Interviewer: The target is a DUF6968 family protein from unclassified Neisseria, possibly just one domain of it.

Target sequence: MTKTALLSRHNAFAHRVLEVAGQPGETVEVFIGKPEIYHDNEEEWIRHYRIVGAGKDFNFGVIGIDGIQALQHALTLIDASIIGADMQLTWLGQDDLGFVKSETS

Starting binder: PLRDRAELMEEFGELLTEYQDDDDVSDEEIRELIELFVEAFGLRPEDDEDEEEFIEILFGLYEKDRKRFFRIMENFYEARRRRYGLQ

The two are predicted to dock like this:
């Protein structure tokens, strides 16, 4: 049983620091891993992400047909994870965290 | 490998279609859909506890924003269905 190393600033492809709304100094960090091939002969790619802070530590991976799709999926699921876990976060003082485009109503 | 994924995608697509238009879908049916999603679209987290956590997070999304939940599921399916020859 092989364990994937936990994402941190030492091995992540990308990193963002978010703030917990209404709690100065409390942060949540998001890490996105490097592109990885999942199945060579099927050309599936996996992208790992981690959301850690405020008592949470989520470590997930998502598969795409290529490295671009896996990244797009990861960004979507990061945003979905924050919503689903009811995390009230801001980035640079605003509610738009910048992982996905805001939808119009 | 690819064939097993195609079977998972087909089952996922069928349930997604059935549930997104059903106002009376149960919480257990939604959890079943999420379990298929997790299996079809990602490597399992390092252990069963991480998988359960992801299921609960996606269920939380469903509770908070049902339309966004189904749109995400549909977008993932649409992005992948042609790879497996699915409707």
């Amino acid at each position: 049983m092989t364990k994937t190393a936990l994402l941190s600033r030492h091995n992540a492809f990308a990193h963002r620091v978010l703030e917990v709304a209404g709690q100065p100094g409390e942060t949540v960090e998001v890490f996105i891993g490097k592109p990885e091939i999942y199945h060579d002969n099927e050309e599936e790619w996996i992208r790992h992400y981690r959301i850690v802070g405020a008592g949470k530590d989520f470590n997930f991976g998502v598969i795409g047909i290529d490295g671009i799709q896996a990244l797009q999926h990861a960004l979507t699921l990061i945003d979905a994870s924050i919503i689903g876990a009811d995390m009230q976060l801001t980035w640079l003082g605003q509610d738009d965290l910048g992982f996905v485009k805001s939808e119009t109503s | 490998p690819l064939r097993d994924r195609a079977e998972l995608m087909e089952e996922f697509g069928e349930l997604l279609t059935e549930y997104q238009d059903d106002d009376d879908v149960s919480d257990e049916e939604i959890r079943e859909l999420i379990e298929l999603f997790v299996e079809a679209f990602g490597l399992r987290p390092e252990d069963d506890e991480d998988e359960e956590e992801f299921i609960e997070i996606l269920f939380g999304l469903y509770e908070k924003d049902r339309k966004r939940f189904f749109r995400i599921m549909e977008n993932f399916y649409e992005a992948r269905r042609r790879r497996y020859g699915l409707q």

Designer: The structures and binding effects are all model predictions, so experiments might show something different.

Interviewer: Is this binder improved by arginine 5 to serine, glutamate 53 to glutamine and phenylalanine 76 to methionine?

Designer: It appears not; predicted binding hardly changes. Ser5 gives up the salt bridge to target Glu44, and Met76 keeps target His73 and Leu77 but loses Thr76. Gln53 adds target Phe60, so gains may offset losses. The starting design remains the incumbent.

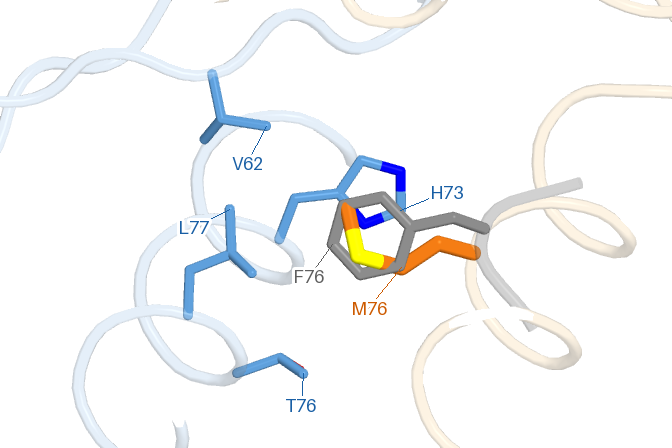
Phenylalanine 76 to methionine near target His73, Thr76 and Leu77, with the old side chain gray, the new one orange and target residues blue. In every panel, a dashed line is a polar contact in that particular model; some don't hold up in repeat predictions, and the text doesn't count them.

Interviewer: Would ordering phenylalanine 37 to leucine, glycine 42 to phenylalanine and leucine 61 to proline give me a better binder?

Designer: No, a far worse one is predicted. Phe42 gains packing on target Tyr38 and Ile63, but Leu37 loses target Leu77. Pro61 touches more of the target helix, yet lacks a backbone NH and may distort its own helix.

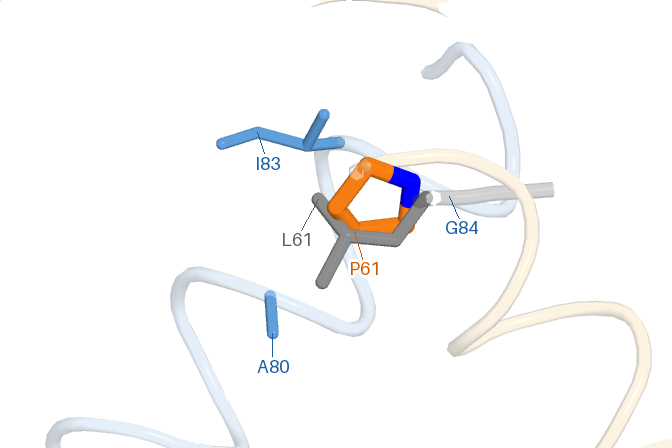
Leucine 61 to proline beside target Ala80, Ile83 and Gly84.

Interviewer: After leucine 2 to glutamine, arginine 5 to histidine and leucine 61 to tyrosine, how well does it bind?

Designer: Less well, by prediction. Gln2 and His5 lose their hold on target Glu42 and Glu44, respectively. Tyr61 still meets target Ile83, but binder Arg68 no longer does, perhaps crowded by the ring.

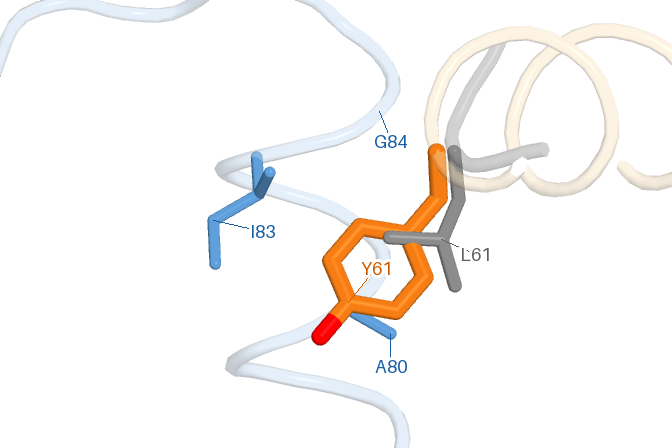
Leucine 61 to tyrosine beside target Ala80, Ile83 and Gly84.

Interviewer: Is it improved by leucine 43 to arginine, aspartate 50 to glutamate, phenylalanine 54 to valine and isoleucine 72 to leucine?

Designer: It appears not; modelled binding worsens sharply. Arg43 hydrogen-bonds to target Gly61's backbone, Glu50 reaches target Phe60, and Leu72 adds target Leu77. However, Val54 cannot span Phe60 and Leu77 as phenylalanine does, possibly leaving a hydrophobic gap.

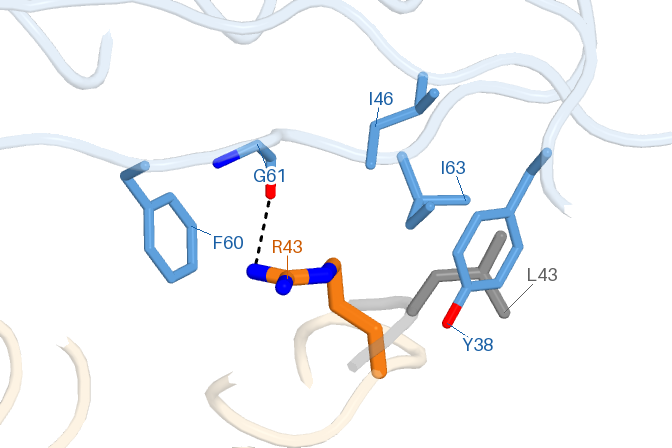
Leucine 43 to arginine near target Tyr38, Gly61 and Ile63, with the old binder laid onto the new pose.

Interviewer: Would I get a better binder from arginine 5 to glutamate, leucine 61 to valine, phenylalanine 76 to tyrosine and arginine 80 to asparagine?

Designer: No, I expect a worse one. Glu5 faces target Glu44 with like charge, and Tyr76 loses target Thr76, although Val61 adds target Ala80. Asn80 trades target Ile63 and Ile65 for a hydrogen bond to His73. Binder Phe41 also loses its backbone bond to Ile63.

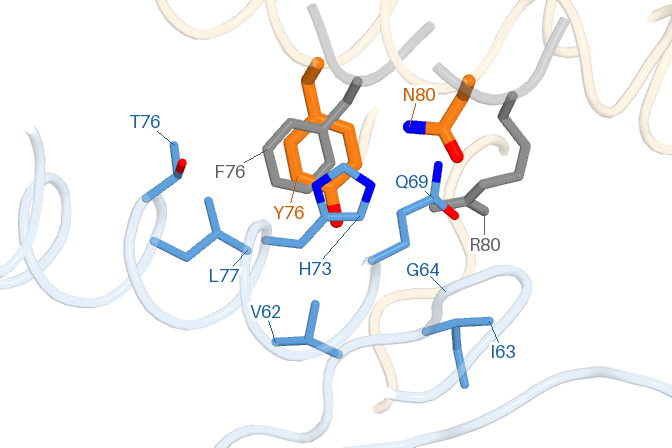
Phenylalanine 76 to tyrosine and arginine 80 to asparagine near target Ile63, His73 and Leu77.

Interviewer: How does it bind after arginine 5 to leucine, phenylalanine 37 to alanine, aspartate 50 to methionine and arginine 83 to tyrosine?

Designer: Less well, the model suggests. Leu5 loses target Glu44, and Ala37 loses target Leu77. Met50 gains target Phe60, while Tyr83 shifts a hydrogen bond from target Glu42 to Glu43. Bonds to target Ile63 and Gln69 also disappear, so no single cause stands out.

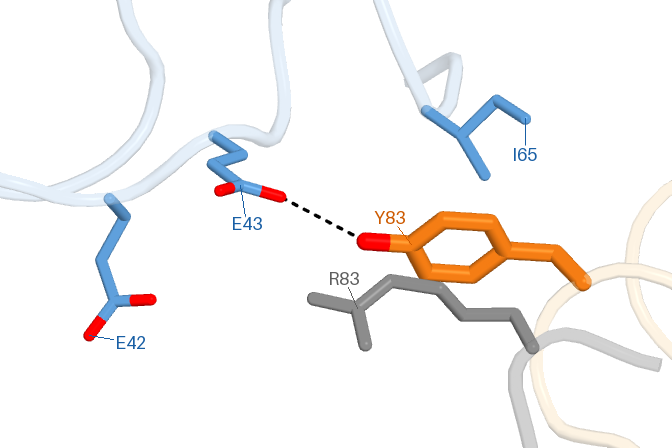
Arginine 83 to tyrosine near target Glu42, Glu43 and Ile65.

Interviewer: Is it improved by phenylalanine 41 to histidine, lysine 64 to glycine, alanine 79 to methionine and arginine 80 to lysine?

Designer: It appears not; predicted binding worsens. His41 loses the backbone bond to target Ile63, and Gly64 leaves target Asp86, possibly loosening its own helix too. Met79 and Lys80 both reach target His73, but Lys80 lets go of Ile65.

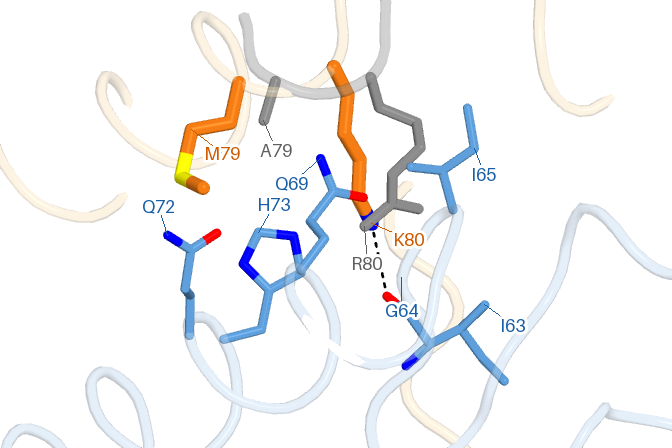
Arginine 80 to lysine and alanine 79 to methionine near target Ile65, Gln69 and His73.

Interviewer: Would ordering leucine 2 to isoleucine, alanine 79 to phenylalanine and arginine 80 to leucine get me a better binder?

Designer: No, a worse one is expected. Ile2 loses target Glu42, and Phe79 swaps a hydrogen bond to target Gln69 for packing. Leucine's side chain cannot donate arginine's hydrogen bond to target Ile63, and it leaves Ile65 too.

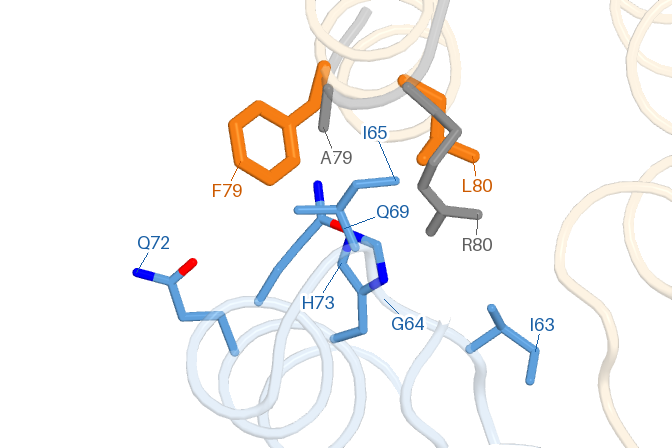
Alanine 79 to phenylalanine and arginine 80 to leucine near target Ile63, Ile65 and Gln69.

Interviewer: After phenylalanine 37 to leucine, proline 45 to glutamine and glutamate 53 to aspartate, how well does it bind?

Designer: Much less well, by prediction. The binder shifts on the target, and Leu37 again misses target Leu77. Gln45 only grazes target Phe60, and losing proline may loosen that loop. Asp53 meets both target Phe58 and Phe60, so contacts alone hardly explain such a drop.

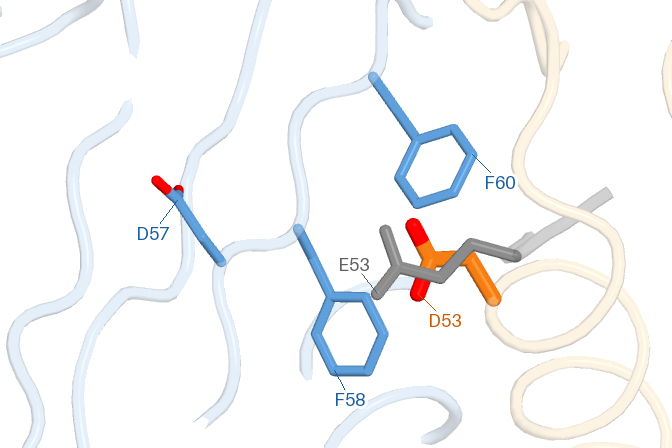
Glutamate 53 to aspartate near target Asp57, Phe58 and Phe60.

Interviewer: Is it improved by proline 1 to arginine, leucine 61 to glutamate, phenylalanine 76 to serine and arginine 80 to lysine?

Designer: It appears not; predicted binding is far worse, with no reliable placement to read contacts from. Plausibly, charged Glu61 suits target Ile83 poorly, and small Ser76 cannot cover target His73 and Leu77.

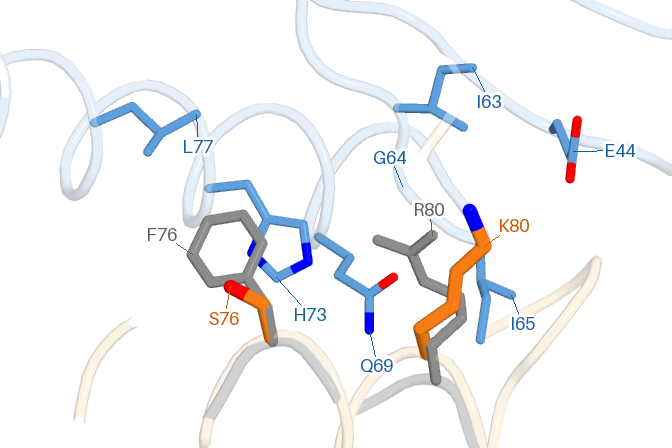
Arginine 80 to lysine and phenylalanine 76 to serine near target Ile63, His73 and Leu77, with the variant laid onto the earlier design's pose.

Interviewer: Would aspartate 50 to glutamate, isoleucine 57 to methionine, glycine 60 to methionine and arginine 80 to asparagine make a better binder?

Designer: No, a worse one, computationally. Met57 loses target Phe58 and Phe60, and Asn80 again abandons target Ile63 and Ile65. Glu50 only brushes the target strand, and Met60's packing on target Gly84 seems insufficient compensation.

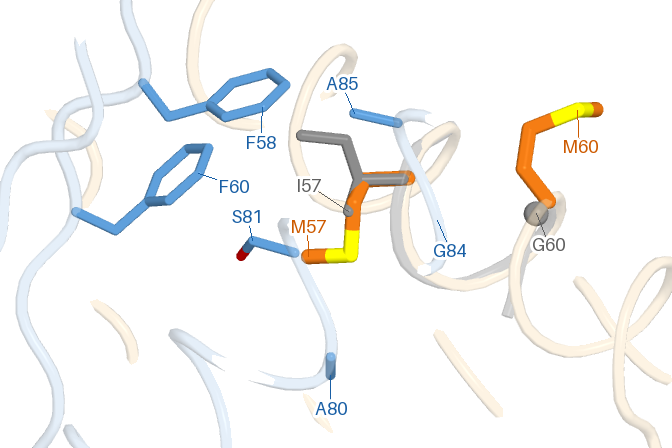
Isoleucine 57 to methionine and glycine 60 to methionine near target Phe58, Phe60 and Gly84.

Interviewer: How does it bind after phenylalanine 41 to glycine, glycine 42 to alanine, leucine 43 to methionine and glutamate 53 to glutamine?

Designer: Better, the model predicts. The backbone bond to target Ile63 moves from binder position 41 to Ala42. Flexible, hydrophobic Met43 lies against target Phe60 and Val62, where leucine only grazed Gly61, and Gln53 adds Phe60. The loop seems to fit the target strand better, though binder Phe37 loses target Leu77. This candidate becomes the incumbent, with all four replacements.

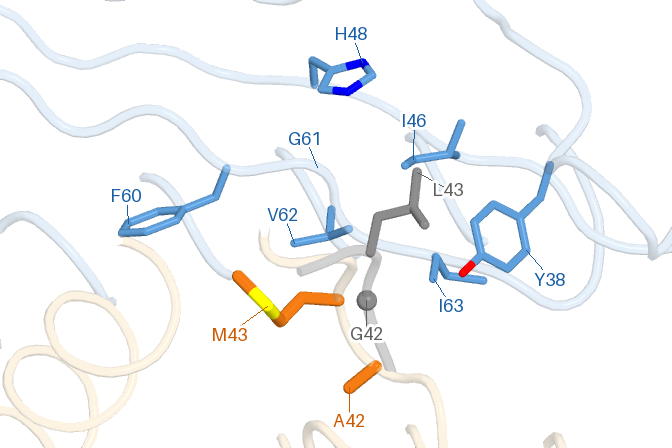
Leucine 43 to methionine and glycine 42 to alanine along target Phe60, Val62 and Ile63.

Interviewer: Is that incumbent improved by alanine 42 to tyrosine, isoleucine 57 to glycine, alanine 79 to valine and tyrosine 84 to histidine?

Designer: It appears not; predicted binding falls steeply. Tyr42 keeps the backbone bond and Val79 adds target Gln69. But Gly57 has no side chain to cover target Phe58, Phe60 and Ser81, and His84 loses the hydrogen bond to target Glu44.

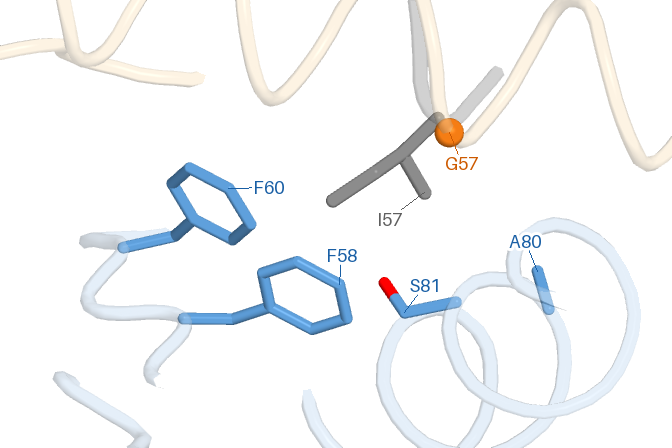
Isoleucine 57 to glycine near target Phe58, Phe60 and Ser81.

Interviewer: Would ordering aspartate 50 to glutamine, isoleucine 57 to leucine and arginine 68 to lysine beat the incumbent?

Designer: Yes, a better binder is predicted. Where aspartate barely reached, the longer, neutral Gln50 hydrogen-bonds to target Asn59's backbone and packs on Phe60. Leu57 keeps isoleucine's contacts and adds target Ala85, while Lys68 preserves the salt bridge to target Asp79. All three carry forward into the new incumbent, sharing the credit.

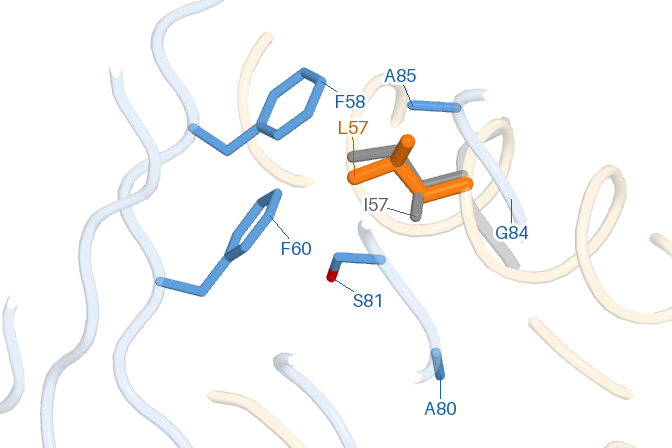
Isoleucine 57 to leucine among target Phe58, Phe60, Ser81 and Ala85.

Interviewer: After glutamate 46 to valine, arginine 80 to lysine and arginine 83 to glutamine, how well does it bind?

Designer: Far less well, by prediction. Val46 cannot hydrogen-bond to target Thr4. Lys80 keeps a salt bridge to target Glu44 but loses Ile63 and Ile65. Neutral Gln83 loses the bridge to target Glu43 and the bond to Ile65's backbone. Arginine's branched, charged tip seems able to serve several partners at once.

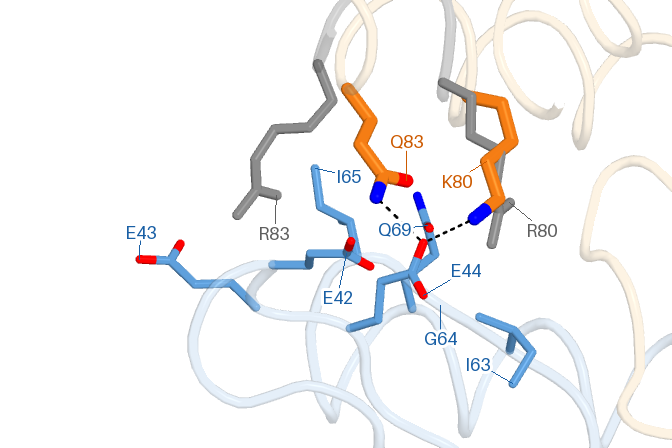
Arginine 80 to lysine and arginine 83 to glutamine near target Glu43, Glu44, Ile63 and Ile65.

Interviewer: Is the incumbent improved by arginine 44 to leucine, leucine 58 to phenylalanine and arginine 80 to isoleucine?

Designer: It appears not; modelled binding worsens. Leu44 keeps arginine's contacts and adds target Ile63, and Phe58 gains target Leu77. But Ile80 forfeits the bonds to target Glu44 and Ile63, which probably outweighs the added packing.

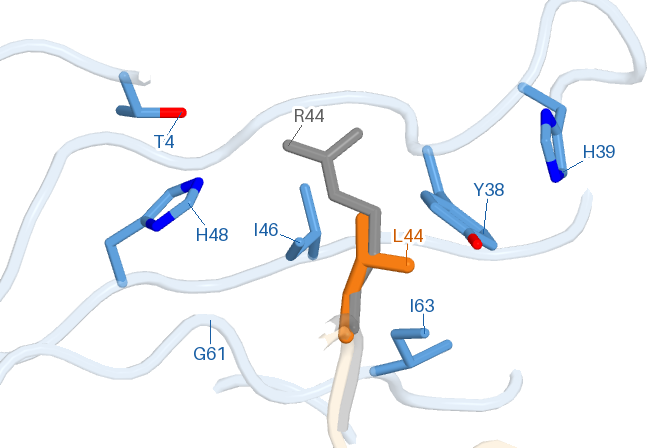
Arginine 44 to leucine near target Tyr38, Ile46 and Ile63.

Interviewer: Which design comes out best overall?

Designer: The incumbent, with Gly41, Ala42, Met43, Gln50, Gln53, Leu57 and Lys68, is predicted to bind better than the start.

Its sequence: PLRDRAELMEEFGELLTEYQDDDDVSDEEIRELIELFVEAGAMRPEDDEQEEQFIELLFGLYEKDRKKFFRIMENFYEARRRRYGLQ

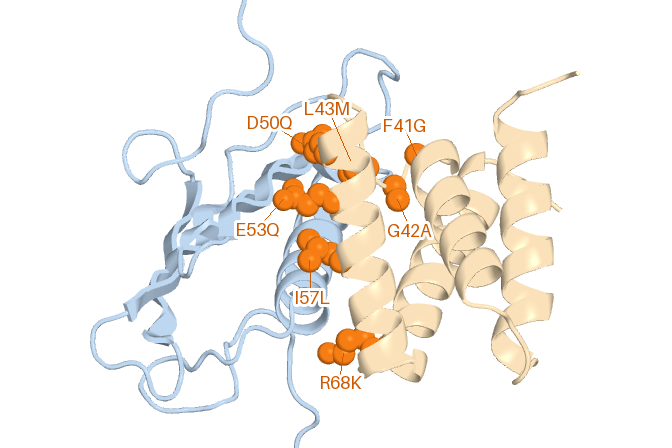
The whole final complex, target pale blue and binder pale orange, with side chains that differ from the start as orange spheres.

Interviewer: What does this target want from a binder?

Designer: The predictions favor hydrophobic cover over target Phe58, Phe60, Val62, Leu77 and Ile83, supplied by binder Met43, Phe54, Leu57 and Leu61, with neutral glutamines at 50 and 53 alongside. They favor backbone pairing from binder positions 42 and 44 to target Ile63 and Gly61. Positive side chains suit the acidic rim: binder Lys68 against target Asp79, and Arg80 and Arg83 against target Glu44 and Glu43.

They argue against shrinking binder positions 37, 54 or 57, putting proline or a charge at 61, and replacing Arg80, since every candidate that does so fares worse. Those replacements always come with others, so each individual preference remains an inference.